The target was a TIGR02301 family protein from Bosea.

Target sequence: MRLAIVIAFALASPALAQTQTQQNVMTHIARVVALSNKCAALKPNNMILGILMRQHGINLERQPYSDFVVGKGGEYAREIAPLDTAAACAMGRKLYGKAGEKVPDLLRD

Starting minibinder: MSEAEELLDWAREEFEEEEEASEEALDFLDWLRIMLRRGQMSEEETIEGIKILREMFEEKLEEMRKKKKQ

The predicted pose of the binder on its target:
Amino acid sequence: MRLAIVIAFALASPALAQTQTQQNVMTHIARVVALSNKCAALKPNNMILGILMRQHGINLERQPYSDFVVGKGGEYAREIAPLDTAAACAMGRKLYGKAGEKVPDLLRD
Amino acid sequence: MSEAEELLDWAREEFEEEEEASEEALDFLDWLRIMLRRGQMSEEETIEGIKILREMFEEKLEEMRKKKKQ
């Protein structure tokens, strides 16, 4: 055996595992929300986020999606907690603004 | 021009003619073009995005018809 890890991997793989693409999208959602909470001037782009979720089969009202987003959101919120509002706004615009380095236009002024 | 870009052009024209179409829908089509040209979205993903946008628009029209019947 690999102990519980091997057993859990075998049980989760066929039907319950999230794809890497789904996890990437949910990570961006979590970061966008965390940055918006620290920077009131930046609002999530609900149209783009909604279509991305539909496109990738993500339902944030259900497990395992809700747990993943909450976990990543808390993790990122702790990472950005030392930033003041100005720094959080600058980071939000840099990563997700109109020409955002990660994904453009997920956060709007 | 690629098939995805042709469909983006056609979809944009279609939505510009719709009275109920939102500026958000047109912005989304422009966003899909940006993502496609940056290589962050494949042609297949872009075409799927257009289909999803149309589905959401049809859902909005259905909701509006229900409210008008009240």
């Amino acid at each position: 055996m690999r102990l519980a890890i091997v057993i859990a991997f075998a049980l989760a793989s066929p039907a319950l595992a999230q794809t890497q693409t789904q996890q990437n999208v949910m990570t961006h959602i979590a970061r966008v929300v965390a940055l918006s909470n620290k920077c009131a001037a930046l609002k999530p782009n609900n149209m783009i986020l909604g279509i991305l979720m539909r496109q990738h089969g993500i339902n944030l009202e259900r497990q395992p999606y809700s747990d993943f987003v909450v976990g990543k959101g808390g993790e990122y919120a702790r990472e950005i907690a030392p930033l003041d509002t100005a720094a959080a706004c600058a980071m939000g615009r840099k990563l997700y603004g109109k020409a955002g380095e990660k994904v453009p236009d997920l956060l709007r002024d | 021009m690629s098939e995805a870009e042709e469909l983006l052009d056609w979809a944009r024209e279609e939505f510009e003619e719709e009275e109920e179409a939102s500026e958000e829908a047109l912005d989304f089509l422009d966003w899909l073009r940006i993502m496609l040209r940056r290589g962050q979205m494949s042609e297949e993903e872009t075409i799927e995005g257009i289909k999803i946008l149309r589905e959401m628009f049809e859902e909005k029209l259905e909701e509006m018809r229900k409210k008008k019947k009240q």

All structures and changes in binding described here were computed, and none was confirmed by measurement.

## Round 1: Four positions in the loop and helix 3

The binder received Q40->M + M41->V + E48->N + L53->Y. In its loop, Q40 had hydrogen-bonded to the backbone of target K102, and M41 had grazed target L52 and Q55. In helix 3, E48 had hydrogen-bonded to target Q55, and L53 had rested against target M47 and I51.

With these substitutions, affinity was predicted to fall, so the starting design remained the parent, the best design so far. Binder M40 traded the hydrogen bond for contact with target V103, V41 made no lasting contact, and N48 only brushed target Q55. Binder Y53 kept the leucine's partners, while F28 lost target I48. The lost hydrogen bonds may have contributed, but no substitution could be singled out.

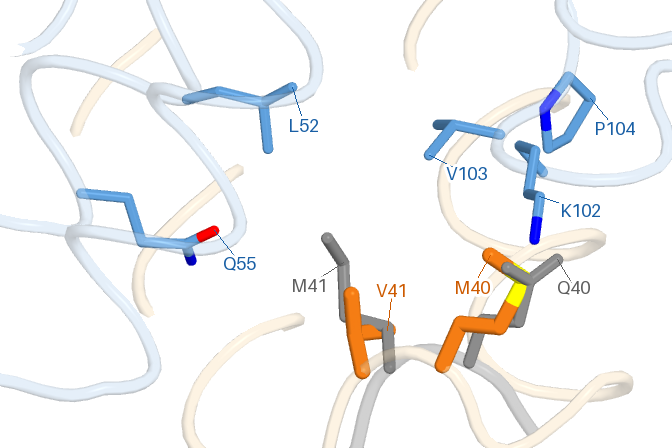
Binder Q40->M + M41->V near target L52, Q55 and K102 to P104, with old side chains gray, new ones orange and target residues blue. These views use one predicted model apiece and draw its polar contacts as dashes; the text goes by what most predictions agree on, which may be fewer bonds.

## Round 2: Glycine 49

G49->A added a methyl group in binder helix 3, where glycine had lightly touched target I51 and Q55. Carrying it, the binder was predicted to bind better, and became the parent. The contacts stayed just as light, so the gain may have come from alanine's greater tendency to form a helix.

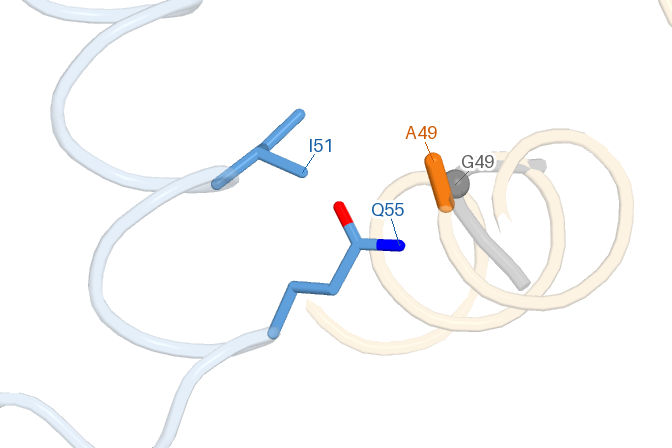
Binder G49->A beside target I51 and Q55.

## Round 3: Phenylalanine 57

F57->H changed a residue in binder helix 3 that had no lasting contact with the target. The variant was modelled as a stronger binder than the parent and replaced it. Histidine also stayed clear of the target, so the contacts did not explain the gain.

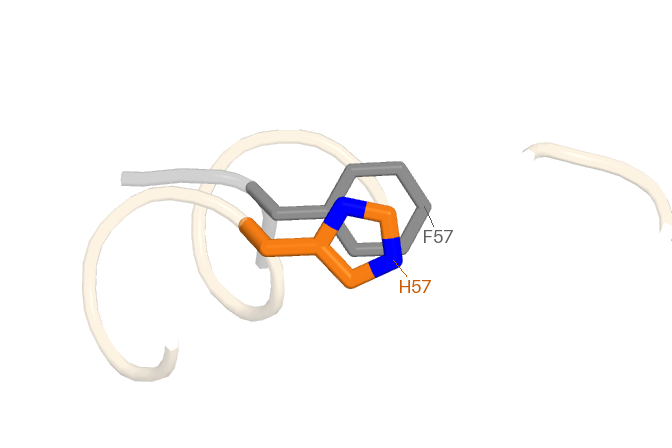
Binder F57->H, with no target residue close enough to draw.

## Round 4: Aspartate 27

D27->E lengthened an acidic side chain in binder helix 2 that had scarcely reached target R108. Affinity was predicted to hold about steady, and the parent was kept. The glutamate did form a salt bridge with R108, but such pairs often bring little net benefit because both charges must shed water.

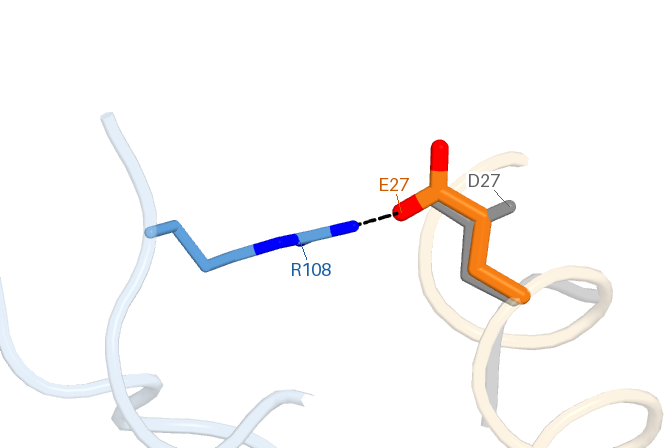
Binder D27->E beside target R108.

## Round 5: The loop and the target's Q55 region

The next variant carried Q40->F + E45->L + E48->Q + I52->Y. Binder Q40 had bonded to the backbone of target K102. Binder E45, through its own backbone, and E48 had hydrogen-bonded to target Q55, while I52 had nestled against target I51, R54 and Q55.

This binder was predicted to bind far worse than the parent and was discarded. No reliable complex emerged to show new contacts. Crowding by the aromatic rings was one possible cause, though untested.

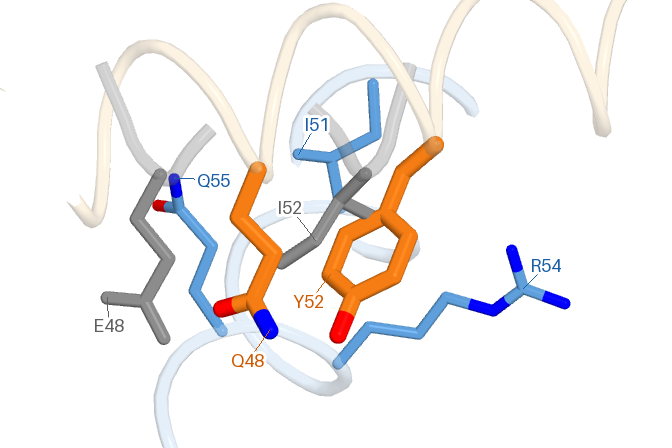
Binder I52->Y + E48->Q near target I51, R54 and Q55.

## Round 6: Glutamate 48

E48->S shortened a binder side chain that had lain against target Q55 and hydrogen-bonded to it. The variant was computed to be neither appreciably stronger nor weaker, and the parent stayed. Serine hardly reached Q55, suggesting that the glutamate's bond was dispensable.

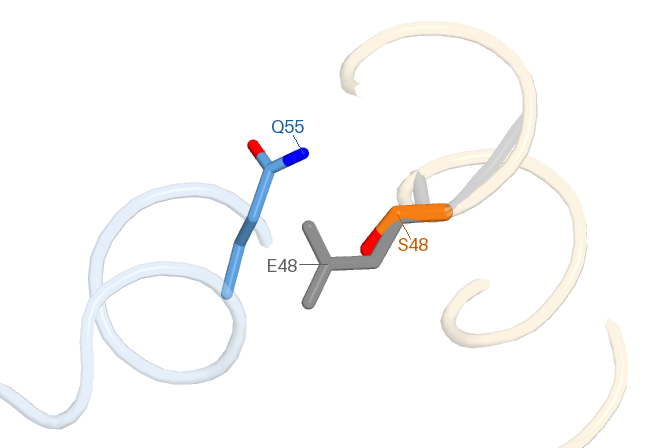
Binder E48->S near target Q55, with the old binder laid onto the new pose.

## Round 7: A ring at position 53

L53->F replaced a leucine in binder helix 3 that, in this parent, leaned on target I51. Predicted affinity fell sharply, and the substitution was dropped. Phenylalanine still touched I51, so the contacts gave no clear explanation. Its rigid ring may have fitted poorly between the binder's helices and the target.

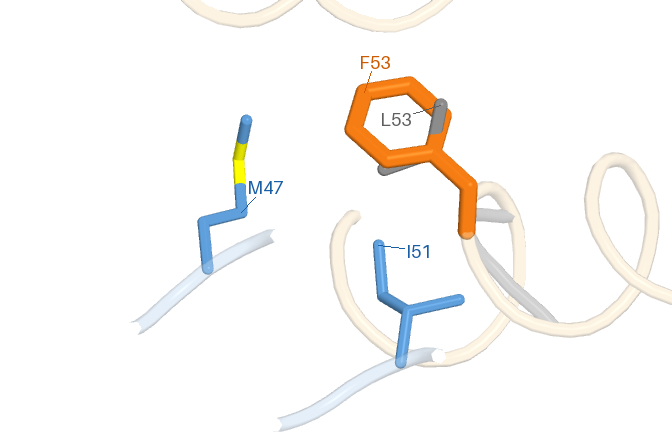
Binder L53->F near target M47 and I51.

## Round 8: Phenylalanine 28

F28->K put a charge in binder helix 2, where the ring had covered target M47, I48 and I51. Carrying lysine, the binder was expected to bind far worse than the parent, which was retained. The complex could not be modelled with confidence. This greasy patch probably needed a broad nonpolar partner and offered nothing to offset a buried charge.

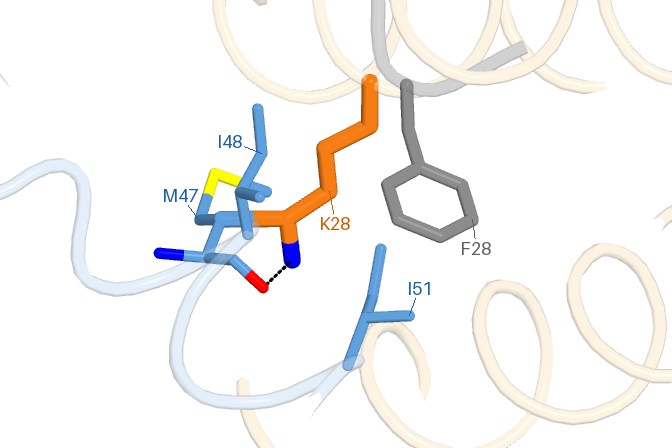
Binder F28->K near target M47, I48 and I51.

## Round 9: A charge at position 53

L53->R returned to the binder leucine resting on target I51. The variant was predicted to be weaker than the parent and was set aside. Arginine kept that contact, while binder M56 gained target G50 and binder F28 lost target I48, as it had in the variant containing Y53. Larger side chains here may have disturbed the neighboring packing.

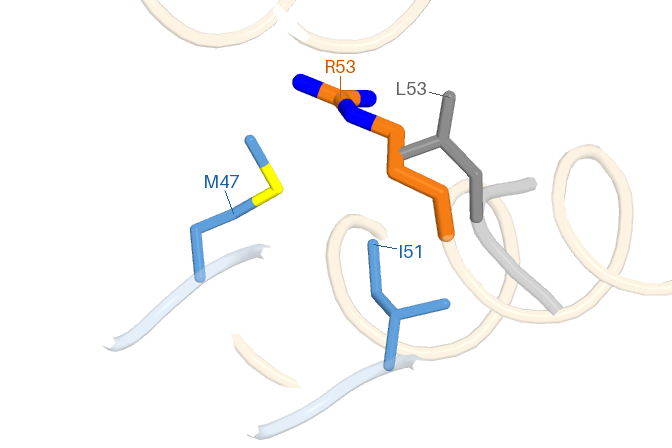
Binder L53->R near target M47 and I51.

## Round 10: Methionine 35

M35->L altered the residue in binder helix 2 that lay against V103 and P104 in a target loop. With leucine, affinity was predicted to drop steeply, and the parent stood. No dependable binding arrangement was found. Both residues are hydrophobic, so shape was the likely issue: slender, flexible methionine can enter spaces that branched leucine cannot.

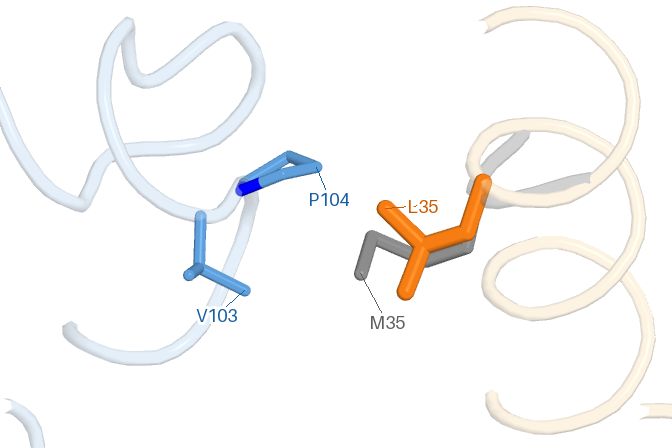
Binder M35->L near target V103 and P104.

## Round 11: Tryptophan 31

W31->V removed a large ring from binder helix 2. It had contacted target I48 and L52 and hydrogen-bonded to the backbone of target P104. Carrying valine, the binder was predicted to bind much worse than the parent and was not kept.

Valine touched target I48, P104 and D105 but lost L52 and the hydrogen bond. The interface also shifted: binder D27 paired with target R108 but neared the like-charged D105, and binder R38 bonded to the backbone of target A99. Binder F28, R38 and E48 lost, respectively, their contacts with target M47 and P104 and the bond to Q55. Tryptophan had probably anchored the binder by spanning the target's helix and loop.

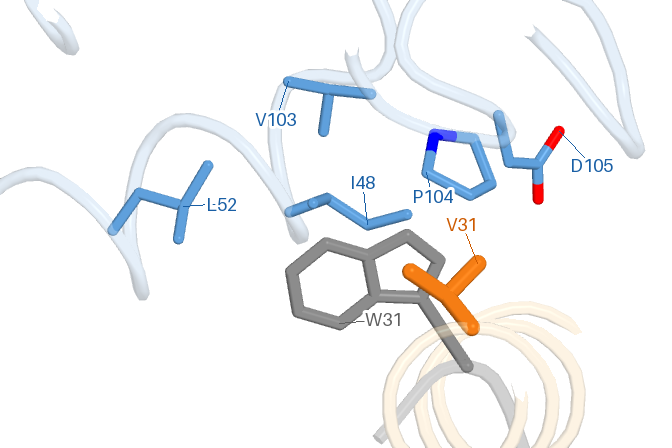
Binder W31->V among target I48, L52, V103, P104 and D105.

## Round 12: A ring at position 52

I52->H changed the binder isoleucine seated against target I51, R54 and Q55. The variant was modelled as far weaker, leaving the parent in place. Histidine kept R54 and Q55 but lost I51, and binder E48 lost its bond to Q55. A flat, polar ring apparently could not reproduce the nonpolar fit against I51.

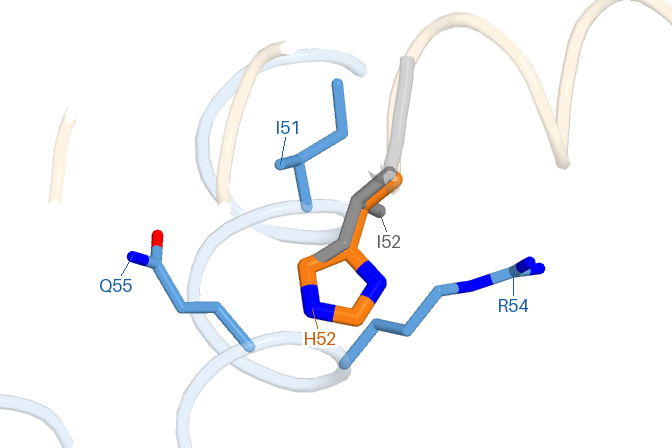
Binder I52->H near target I51, R54 and Q55.

## Round 13: Glutamate 55

E55->D shortened an acid in binder helix 3 that had only skimmed target R54. Predicted affinity stayed about level, and the parent was unchanged. Aspartate kept both the charge and the marginal contact, so chain length seemed to matter little.

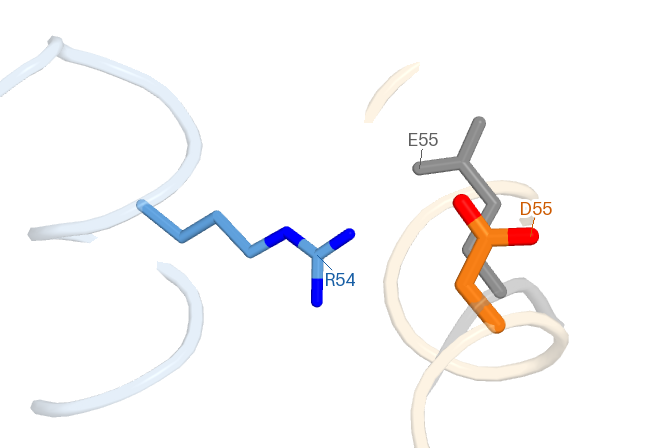
Binder E55->D beside target R54.

## Round 14: An amide at position 52

I52->Q placed an amide where the binder's isoleucine had met target I51, R54 and Q55. Carrying it, the binder was predicted to bind far worse than the parent and was dropped. Its placement on the target became uncertain. Together with histidine, this suggested that the site needed a nonpolar residue despite its polar neighbors.

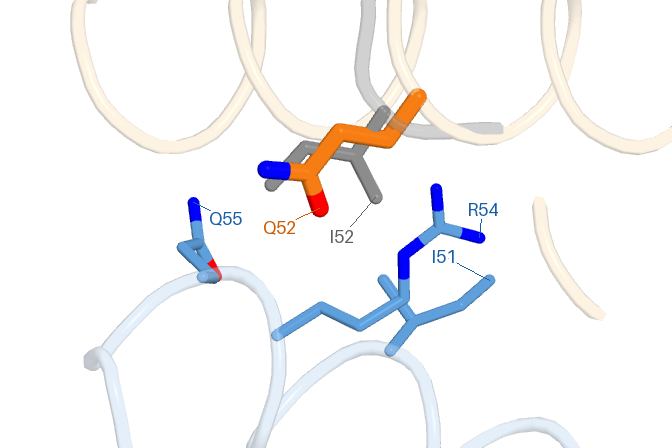
Binder I52->Q near target I51, R54 and Q55.

## Round 15: Substitutions in all three helices

This round combined W10->K + D27->E + E48->S + I52->V. Binder W10, in helix 1, had made no lasting target contact, and D27 had grazed target R108. Binder E48 had bonded to target Q55, and I52 had contacted target I51, R54 and Q55.

The variant was predicted to be the stronger binder and became the parent. Binder K10 stayed off the interface, E27 formed a salt bridge with target R108, and S48 only brushed target Q55. Binder V52 kept all of isoleucine's partners, though L53 lost target I51. Valine presumably fitted because it too is branched and nonpolar. The changes at 27 and 48 had each been neutral alone, so the gain could have come from K10, V52 or the combination.

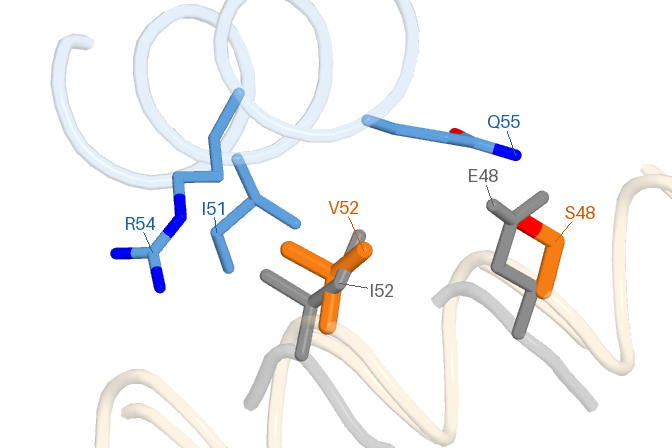
Binder I52->V + E48->S near target I51, R54 and Q55.

## Round 16: Positions 27, 40, 49 and 57

The binder received E27->S + Q40->F + A49->G + H57->F. Its E27 had paired with target R108, Q40 had bonded to the backbone of target K102, A49 had lightly touched target I51 and Q55, and H57 had lain away from the target.

Affinity was predicted to fall a long way, and the parent was kept. Binder S27 lost the salt bridge, and F40 gave up the hydrogen bond to rest on target P104, which binder R38 no longer touched. Binder G49 grazed only target Q55, and F57 remained out of contact. Reversing both early gains probably contributed, but the effects could not be separated.

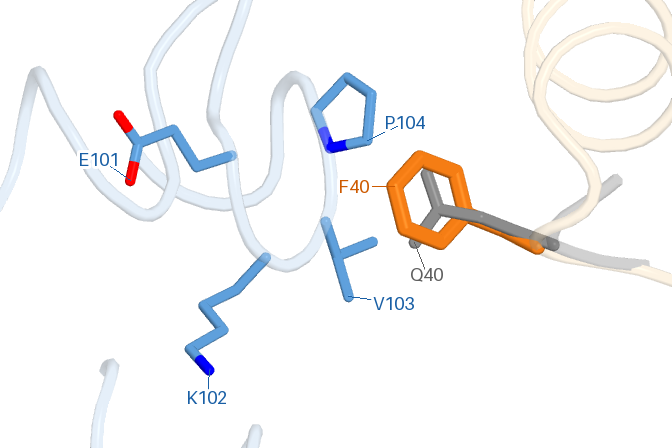
Binder Q40->F near target E101, K102, V103 and P104.

## The resulting design

The best design came from round 15 and carried W10->K + D27->E + E48->S + G49->A + I52->V + F57->H. It was predicted to bind far better than the start, with a confidently modelled interface.

Final sequence: MSEAEELLDKAREEFEEEEEASEEALEFLDWLRIMLRRGQMSEEETISAIKVLREMHEEKLEEMRKKKKQ

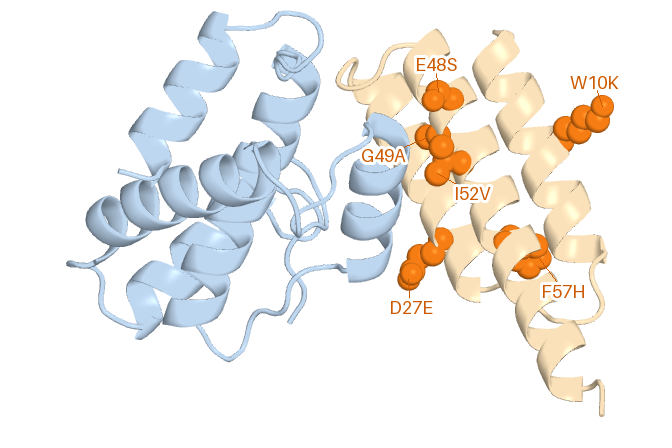
The final complex, with the target pale blue, the binder pale orange and side chains that differ from the start as orange spheres.

The predictions favored a closely fitted hydrophobic center. That meant phenylalanine at binder position 28 over target M47, I48 and I51, tryptophan at 31 reaching from target I48 and L52 to P104, and methionine at 35 against target V103 and P104. Position 52 favored isoleucine or valine, with binder M56 alongside on target I51 and R54. Leucine was preferred at 53, alanine over glycine at 49, and histidine over phenylalanine at 57.

Around that center, binder R38 and Q40 bonded to the backbone of target G100 and K102, and the backbone of binder E45 to target Q55. Every variant replacing Q40 was predicted to be weaker, though none changed it alone. Binder E27 paired with target R108, and binder E55 and E59 with target R54, but single changes at 27, 48 and 55 mattered little. The predictions argued against charge at 28, a small residue at 31, branching at 35, polar residues at 52 and larger ones at 53.